# Mutations in a helical minibinder against adenylate kinase

The target is an adenylate kinase from the FCB group of bacteria, an enzyme that transfers phosphate between adenine nucleotides. Its site spans a helical region around I39 and V53, a loop around C127, and the segment from R154 to D157.

Target sequence: MRVTFFGPPGSGKGTQAERISEYYGLEHLSTGVLLREEIRSGSELGEIIRDTVESGRLVGDDIVNREVFGRIADVEDFLLDGYPRNIAQASDLDGYLDDLGRPLSGAVFIQVPDEEVIRRLTGRLVCACADGTRHSSGFEEGDICPECGNAFVRRIDDNREVVDNRLRQYHSLTAGLEDYYRGRLLSVDGMGSVEEVFRKLREALRPWA

Starting binder, with 79 residues in three helices: NAKIDRARELIELLQELFAENDGPFNLYKELVSLLFDEVEEIAKSSSPEDHKKIAELYRMLNAFYASILKRQKEAEAAQ

Here is the predicted structure of the unmutated complex.
Amino acid sequence: MRVTFFGPPGSGKGTQAERISEYYGLEHLSTGVLLREEIRSGSELGEIIRDTVESGRLVGDDIVNREVFGRIADVEDFLLDGYPRNIAQASDLDGYLDDLGRPLSGAVFIQVPDEEVIRRLTGRLVCACADGTRHSSGFEEGDICPECGNAFVRRIDDNREVVDNRLRQYHSLTAGLEDYYRGRLLSVDGMGSVEEVFRKLREALRPWA
Amino acid sequence: NAKIDRARELIELLQELFAENDGPFNLYKELVSLLFDEVEEIAKSSSPEDHKKIAELYRMLNAFYASILKRQKEAEAAQ
């Protein structure tokens, strides 16, 4: 099984991608995984970002393509999370996988209405402790977390104006990709609990197992 | 812990690169959002002695994102 996951910010895509990858034995590859490797090892990602910025290139494509294709070269079963981000990348991925004789099974689009995304993101707070997000219900920004004694923080990228822009960018990103993947596309309802969405995704992916 | 120190170093590197360049604003905003996500992951496995440092990382990321938005707004107003 070789799949790509898409979903708006706040859809729970990352959580579901990890759970599905564990269930089906897929290697989970995401932009967050690459950044985590940089944090863990102090690798070349920082230098790549510097070169990209200094050259005036806007594109994370070269960084992501190099790392993604290098990672999947020897992997039969994987889940890509946050790639492809445009039709050119989708075409590049298909060309690469076709040359390996391991074509993509398809794309999964997690559907969450914009109103629900806005509600989820603008209503969350983060904390320095392990369960900080779960503890934030009933608190405001700046309130003291009873578990760790640090103030709850609202991420500035969860601000309503920023969230509206992130949603516009997501919809612009996916406008052509849904059509590109026609015939290889699974649309899954992202409403409900983590367990309910996992069950829907697991069942929808079963024909590709 | 080493993950917290490396996250701080990466944030500081990005701030330096951003100070030296006039964009791309969307790249830096995306990288900060990803760093927020990774700091949250670090927090999930953290111990109490690390919480103050993690709280500082959140504040650094908010301040950095705010500076990106401010400079982007200034650049747009100059057009």

All structures, gains, losses and neutral effects described here are computed estimates, not measurements.

## 1. Positions 52 and 69

We would call K to Y at position 52, with L to S at position 69, a loss in predicted binding. Both helix 3 positions are peripheral. Either residue at 52 only grazes target N150, while serine gives up leucine's faint contact with target I156 and V162, possibly removing useful nonpolar cover.

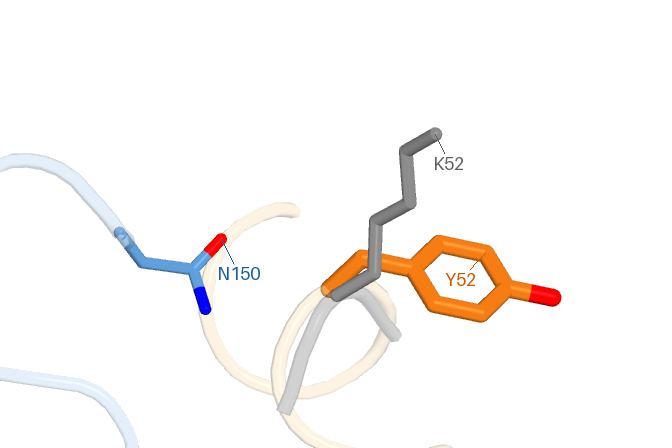
K to Y at binder position 52 near target N150, with old side chain gray, new orange and target residues blue. Each close-up shows one of several predicted models, with close polar atoms joined by dashes; some don't hold up in repeat predictions, and the text doesn't count them.

## 2. Positions 21 and 41

The design with N to H at position 21 and E to K at position 41 is predicted to bind more strongly than the starting binder. The loop histidine extends packing from target V53 to E54. On helix 2, lysine forms a salt bridge with target E18, despite lying near the positive target R36. Either could contribute, and both enter the working design.

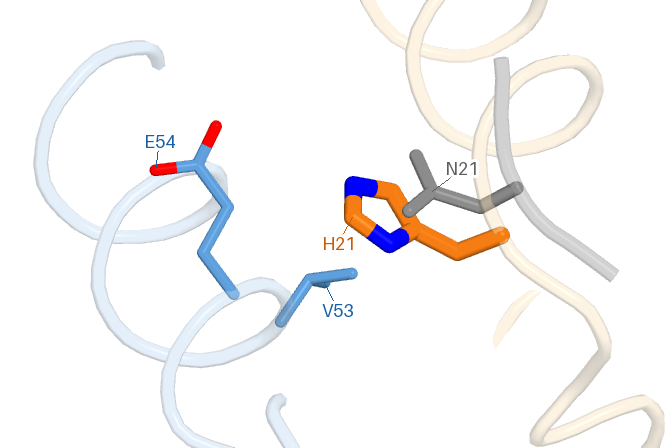
N to H at binder position 21, with target V53 and E54.

## 3. Position 6

With R to K at position 6, the binder ranks far below the working design in predicted binding. On helix 1, arginine packs against target I39 and S41 and hydrogen-bonds to the target R40 backbone. Lysine retains only the I39 contact. Since charge is unchanged, arginine's reach and hydrogen bonding probably matter here.

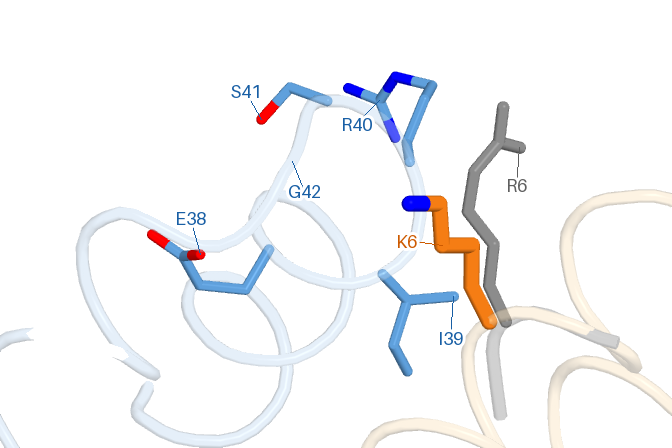
R to K at binder position 6, with target E38 through G42.

## 4. Positions 30, 34, 43 and 62

Together, E to M at position 30, L to T at 34, A to R at 43 and N to T at 62 sharply impair modelled binding. The pose shifts, and binder R43 gains hydrogen bonds to target C129, A130 and T133. However, position 30 loses its salt bridge with target R85, and position 62 its hydrogen bonds to the target R154 and I156 backbone. These polar losses may outweigh the gains.

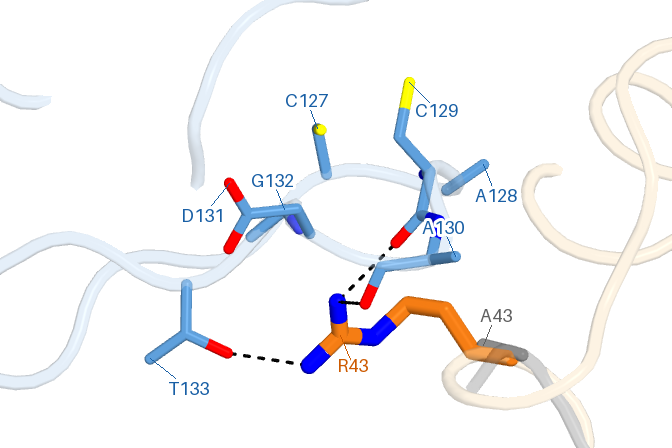
A to R at binder position 43, with target C127 through T133 and the old binder laid onto the new pose.

## 5. Positions 2, 14, 21 and 41

After A to P at position 2, L to A at 14, H to N at 21 and K to E at 41, predicted affinity stands far below that of the working design. Position 2 has no stable contact either way, and the shortened position 14 loses target I49. The two reversions forfeit packing on target V53 and E54 and the bridge to target E18, consistent with design 2.

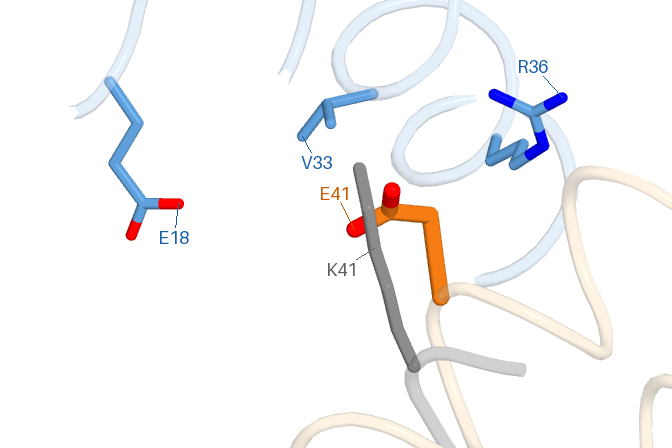
K to E at binder position 41, with target E18, V33 and R36.

## 6. Positions 14, 26, 34 and 54

Our calculations indicate that combining L to D at position 14, N to H at 26, L to I at 34 and I to W at 54 disfavors complex formation. In a shifted pose, binder D14 trades packing on target I49 for a salt bridge with target R36. Binder H26 loses the hydrogen bond to target Q169, and binder I34 loses target T31, G32 and L35. Tryptophan still contacts only target A128, so its bulk apparently adds little.

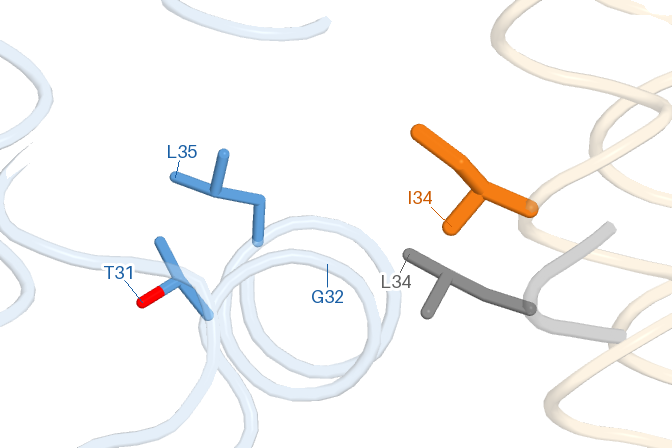
L to I at binder position 34, with target T31, G32 and L35.

## 7. Positions 33 and 51

We would call S to D at position 33, with H to R at 51, a large predicted loss. Arginine preserves histidine's packing on target A128, C129 and C148. Aspartate bridges to target R155 and R166, but replaces a hydrogen bond to target D157 with like-charge proximity. Binder E40 also loses its bridge to target R155, so the added acid may disrupt an established network.

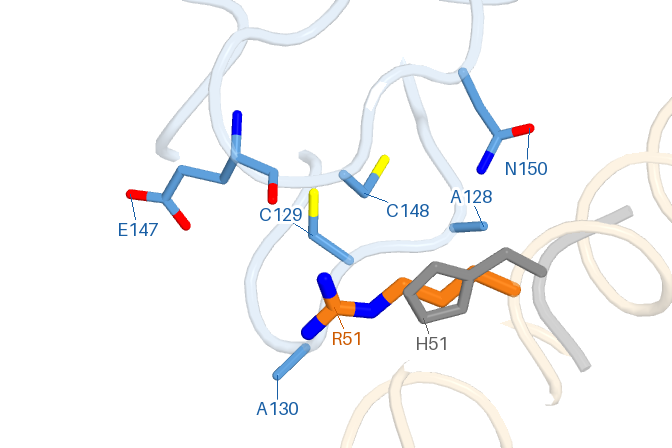
H to R at binder position 51, with target A128, C129 and C148.

## 8. Positions 36 and 69

The design with F to Y at position 36 and L to S at 69 is expected to bind much less strongly than the working design. Tyrosine keeps target R155, adds target D157 and hydrogen-bonds to the target I156 backbone, while binder S33 loses its backbone bond to target R155. Binder S69 again lacks stable contact. It also appears in design 1, which makes it suspect, but it is never tested alone.

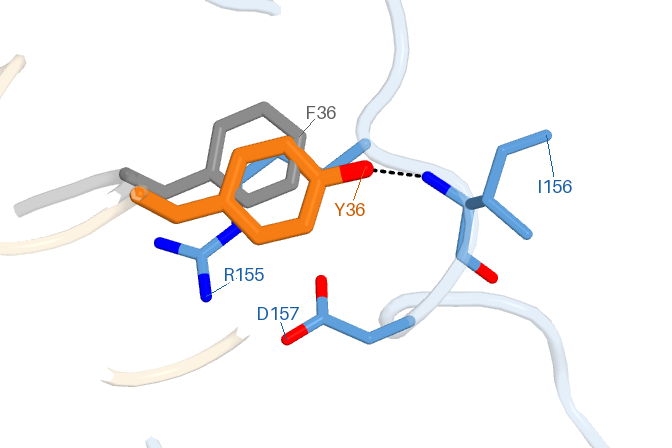
F to Y at binder position 36, with target R155, I156 and D157.

## 9. Position 26

With N to D at position 26, the binder ranks above the working design in predicted binding. This helix 2 residue loses its hydrogen bond to target Q169, while neighboring binder L27 gains packing on target G60. The contacts do not clearly explain the improvement. The mutation is carried forward.

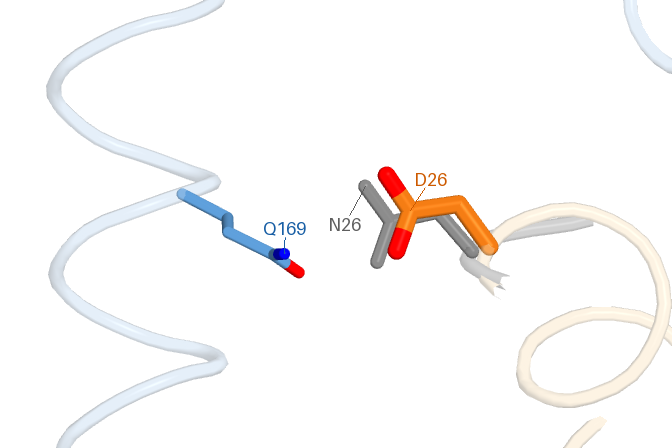
N to D at binder position 26, with target Q169.

## 10. Positions 31, 51, 58 and 62

Jointly, L to Q at position 31, H to F at 51, Y to R at 58 and N to G at 62 severely impair predicted binding. The complex cannot be modelled reliably, so new contacts are unknown. Previously, binder L31 packed on target L35, binder H51 and Y58 covered the target C127 loop, and binder N62 bonded to target backbone. Several anchors probably disappear at once.

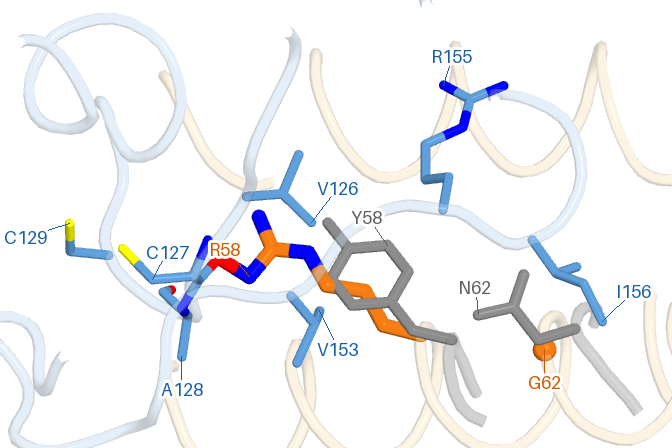
Y to R at binder position 58 and N to G at 62, with target V126 through C129, V153, R155 and I156.

## 11. Positions 6, 14, 17 and 27

After R to L at position 6, L to R at 14, L to P at 17 and L to K at 27, computed affinity stands well below that of the working design. The pose shifts, position 6 loses its hydrogen bonds to target backbone, and positions 14 and 17 leave target I49 and R50. Binder K27 moves from target G60 to L58. Proline may also distort helix 1.

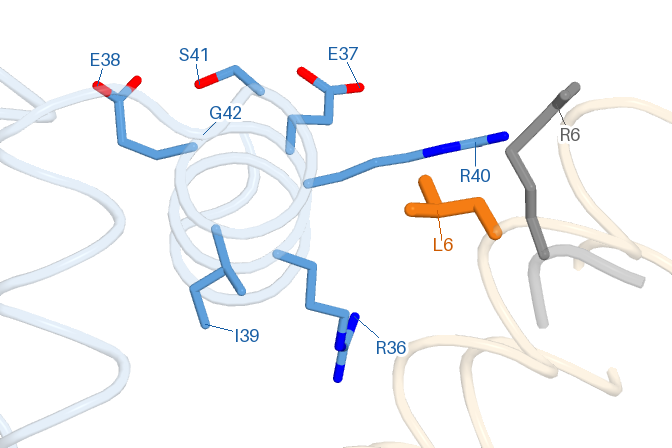
R to L at binder position 6, with target R36 through G42.

## 12. Positions 27 and 34

Our calculations indicate that L to F at position 27, with L to D at 34, is roughly neutral toward complex formation. Phenylalanine exchanges target G60 for the hydrophobic L58, I63 and V64, while aspartate only brushes target T31, G32 and L35. Packing gained may offset packing lost. The working design is unchanged.

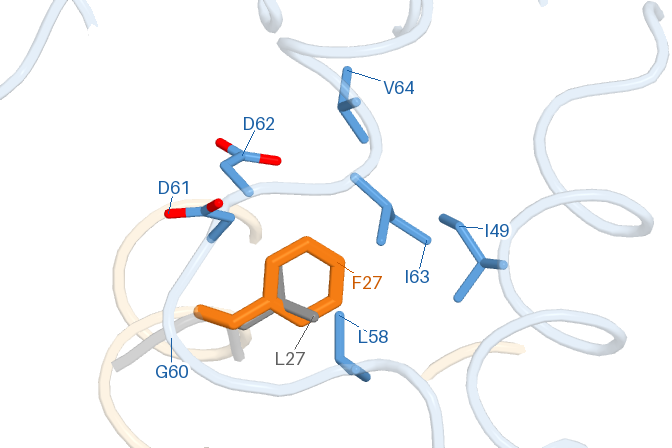
L to F at binder position 27, with target L58, G60, I63 and V64.

## 13. Positions 10, 26, 27 and 34

We would call L to E at position 10, D to N at 26, L to F at 27 and L to D at 34 a combined gain in predicted binding. In a shifted pose, binder E10 and D34 both form salt bridges with target R36, and binder F27 packs on target V53 and V59. Position 26 remains marginal to target Q169. Only positions 10 and 26 differ from design 12, so E10 plausibly helps the acids engage target R36, although it is not isolated. All four enter the working design.

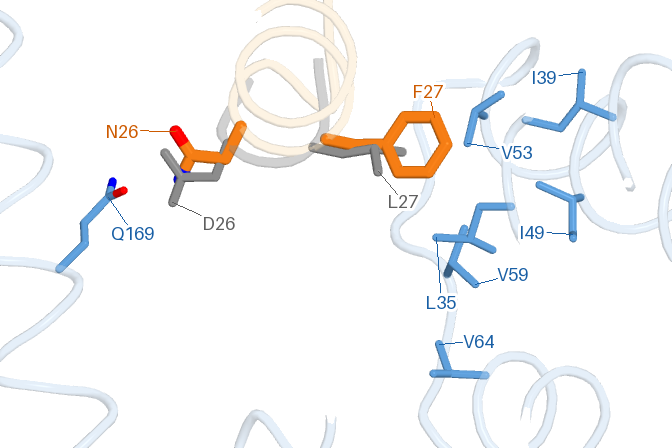
L to F at binder position 27 and D to N at 26, with target V53, V59 and Q169.

## 14. Positions 9, 13, 43 and 58

The design with E to R at position 9, L to F at 13, A to Y at 43 and Y to V at 58 is predicted to bind far less strongly than the working design. Binder F13 adds target R50 and binder Y43 gains hydrogen bonds to the target C127 loop. However, valine loses target V126 and C127, keeping only V153, and binder R9 largely withdraws from target R40, possibly through charge repulsion.

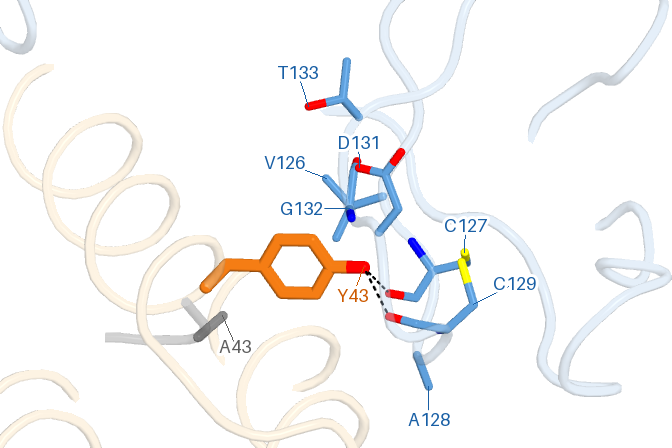
A to Y at binder position 43, with target C127, C129 and G132.

## 15. Position 43

With A to M at position 43, the binder ranks below the working design in predicted binding. Alanine only skims the target C127 loop. Methionine packs on target A128, but binder H51 and A55 lose target C148 and N150. As with arginine and tyrosine here, extra bulk may disturb the surrounding fit.

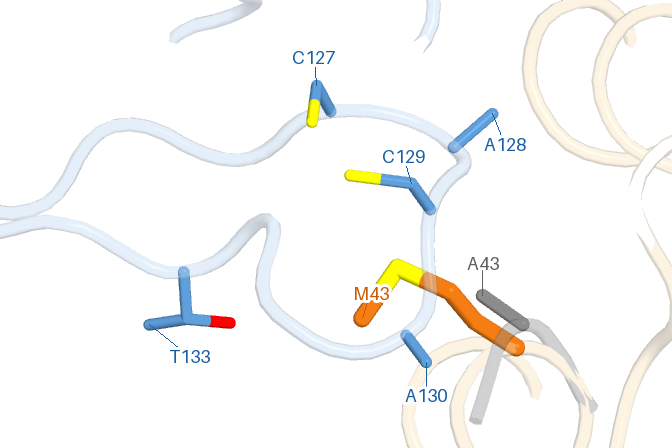
A to M at binder position 43, with target C127 through A130 and T133.

## What the predictions favor

Design 13 is best overall, with a confidently modelled interface and predicted binding far above the start. It carries E10, H21, F27, D34 and K41, with position 26 restored to asparagine.

Final binder: NAKIDRAREEIELLQELFAEHDGPFNFYKELVSDLFDEVEKIAKSSSPEDHKKIAELYRMLNAFYASILKRQKEAEAAQ

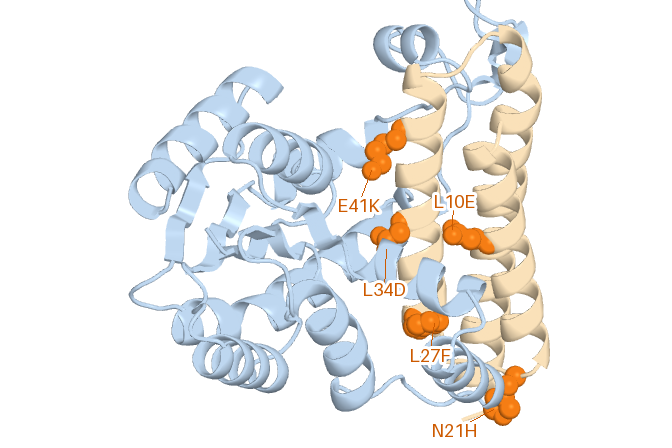
The final complex, with target pale blue, binder pale orange and side chains differing from the start as orange spheres.

The predictions favor complementary charges: acids at binder positions 10 and 34 for target R36, at 30 for target R85, and at 37 and 40 for target R155, with lysine at 41 for target E18. Binder H21 and aromatic F27 cover the surface around target V53. On helix 3, binder Y58 and N62 combine packing with hydrogen bonds to target backbone. Most of these preferences rest on grouped mutations or modelled contacts.

Single mutations support arginine over lysine at binder position 6, though tested before the pose shifted, and alanine over methionine at 43. More tentatively, the predictions favor retaining binder L14, S33 and L69, and avoiding bulk at 43, an acid beside target D157 or proline within helix 1. Added hydrogen bonds alone do not ensure better predicted binding.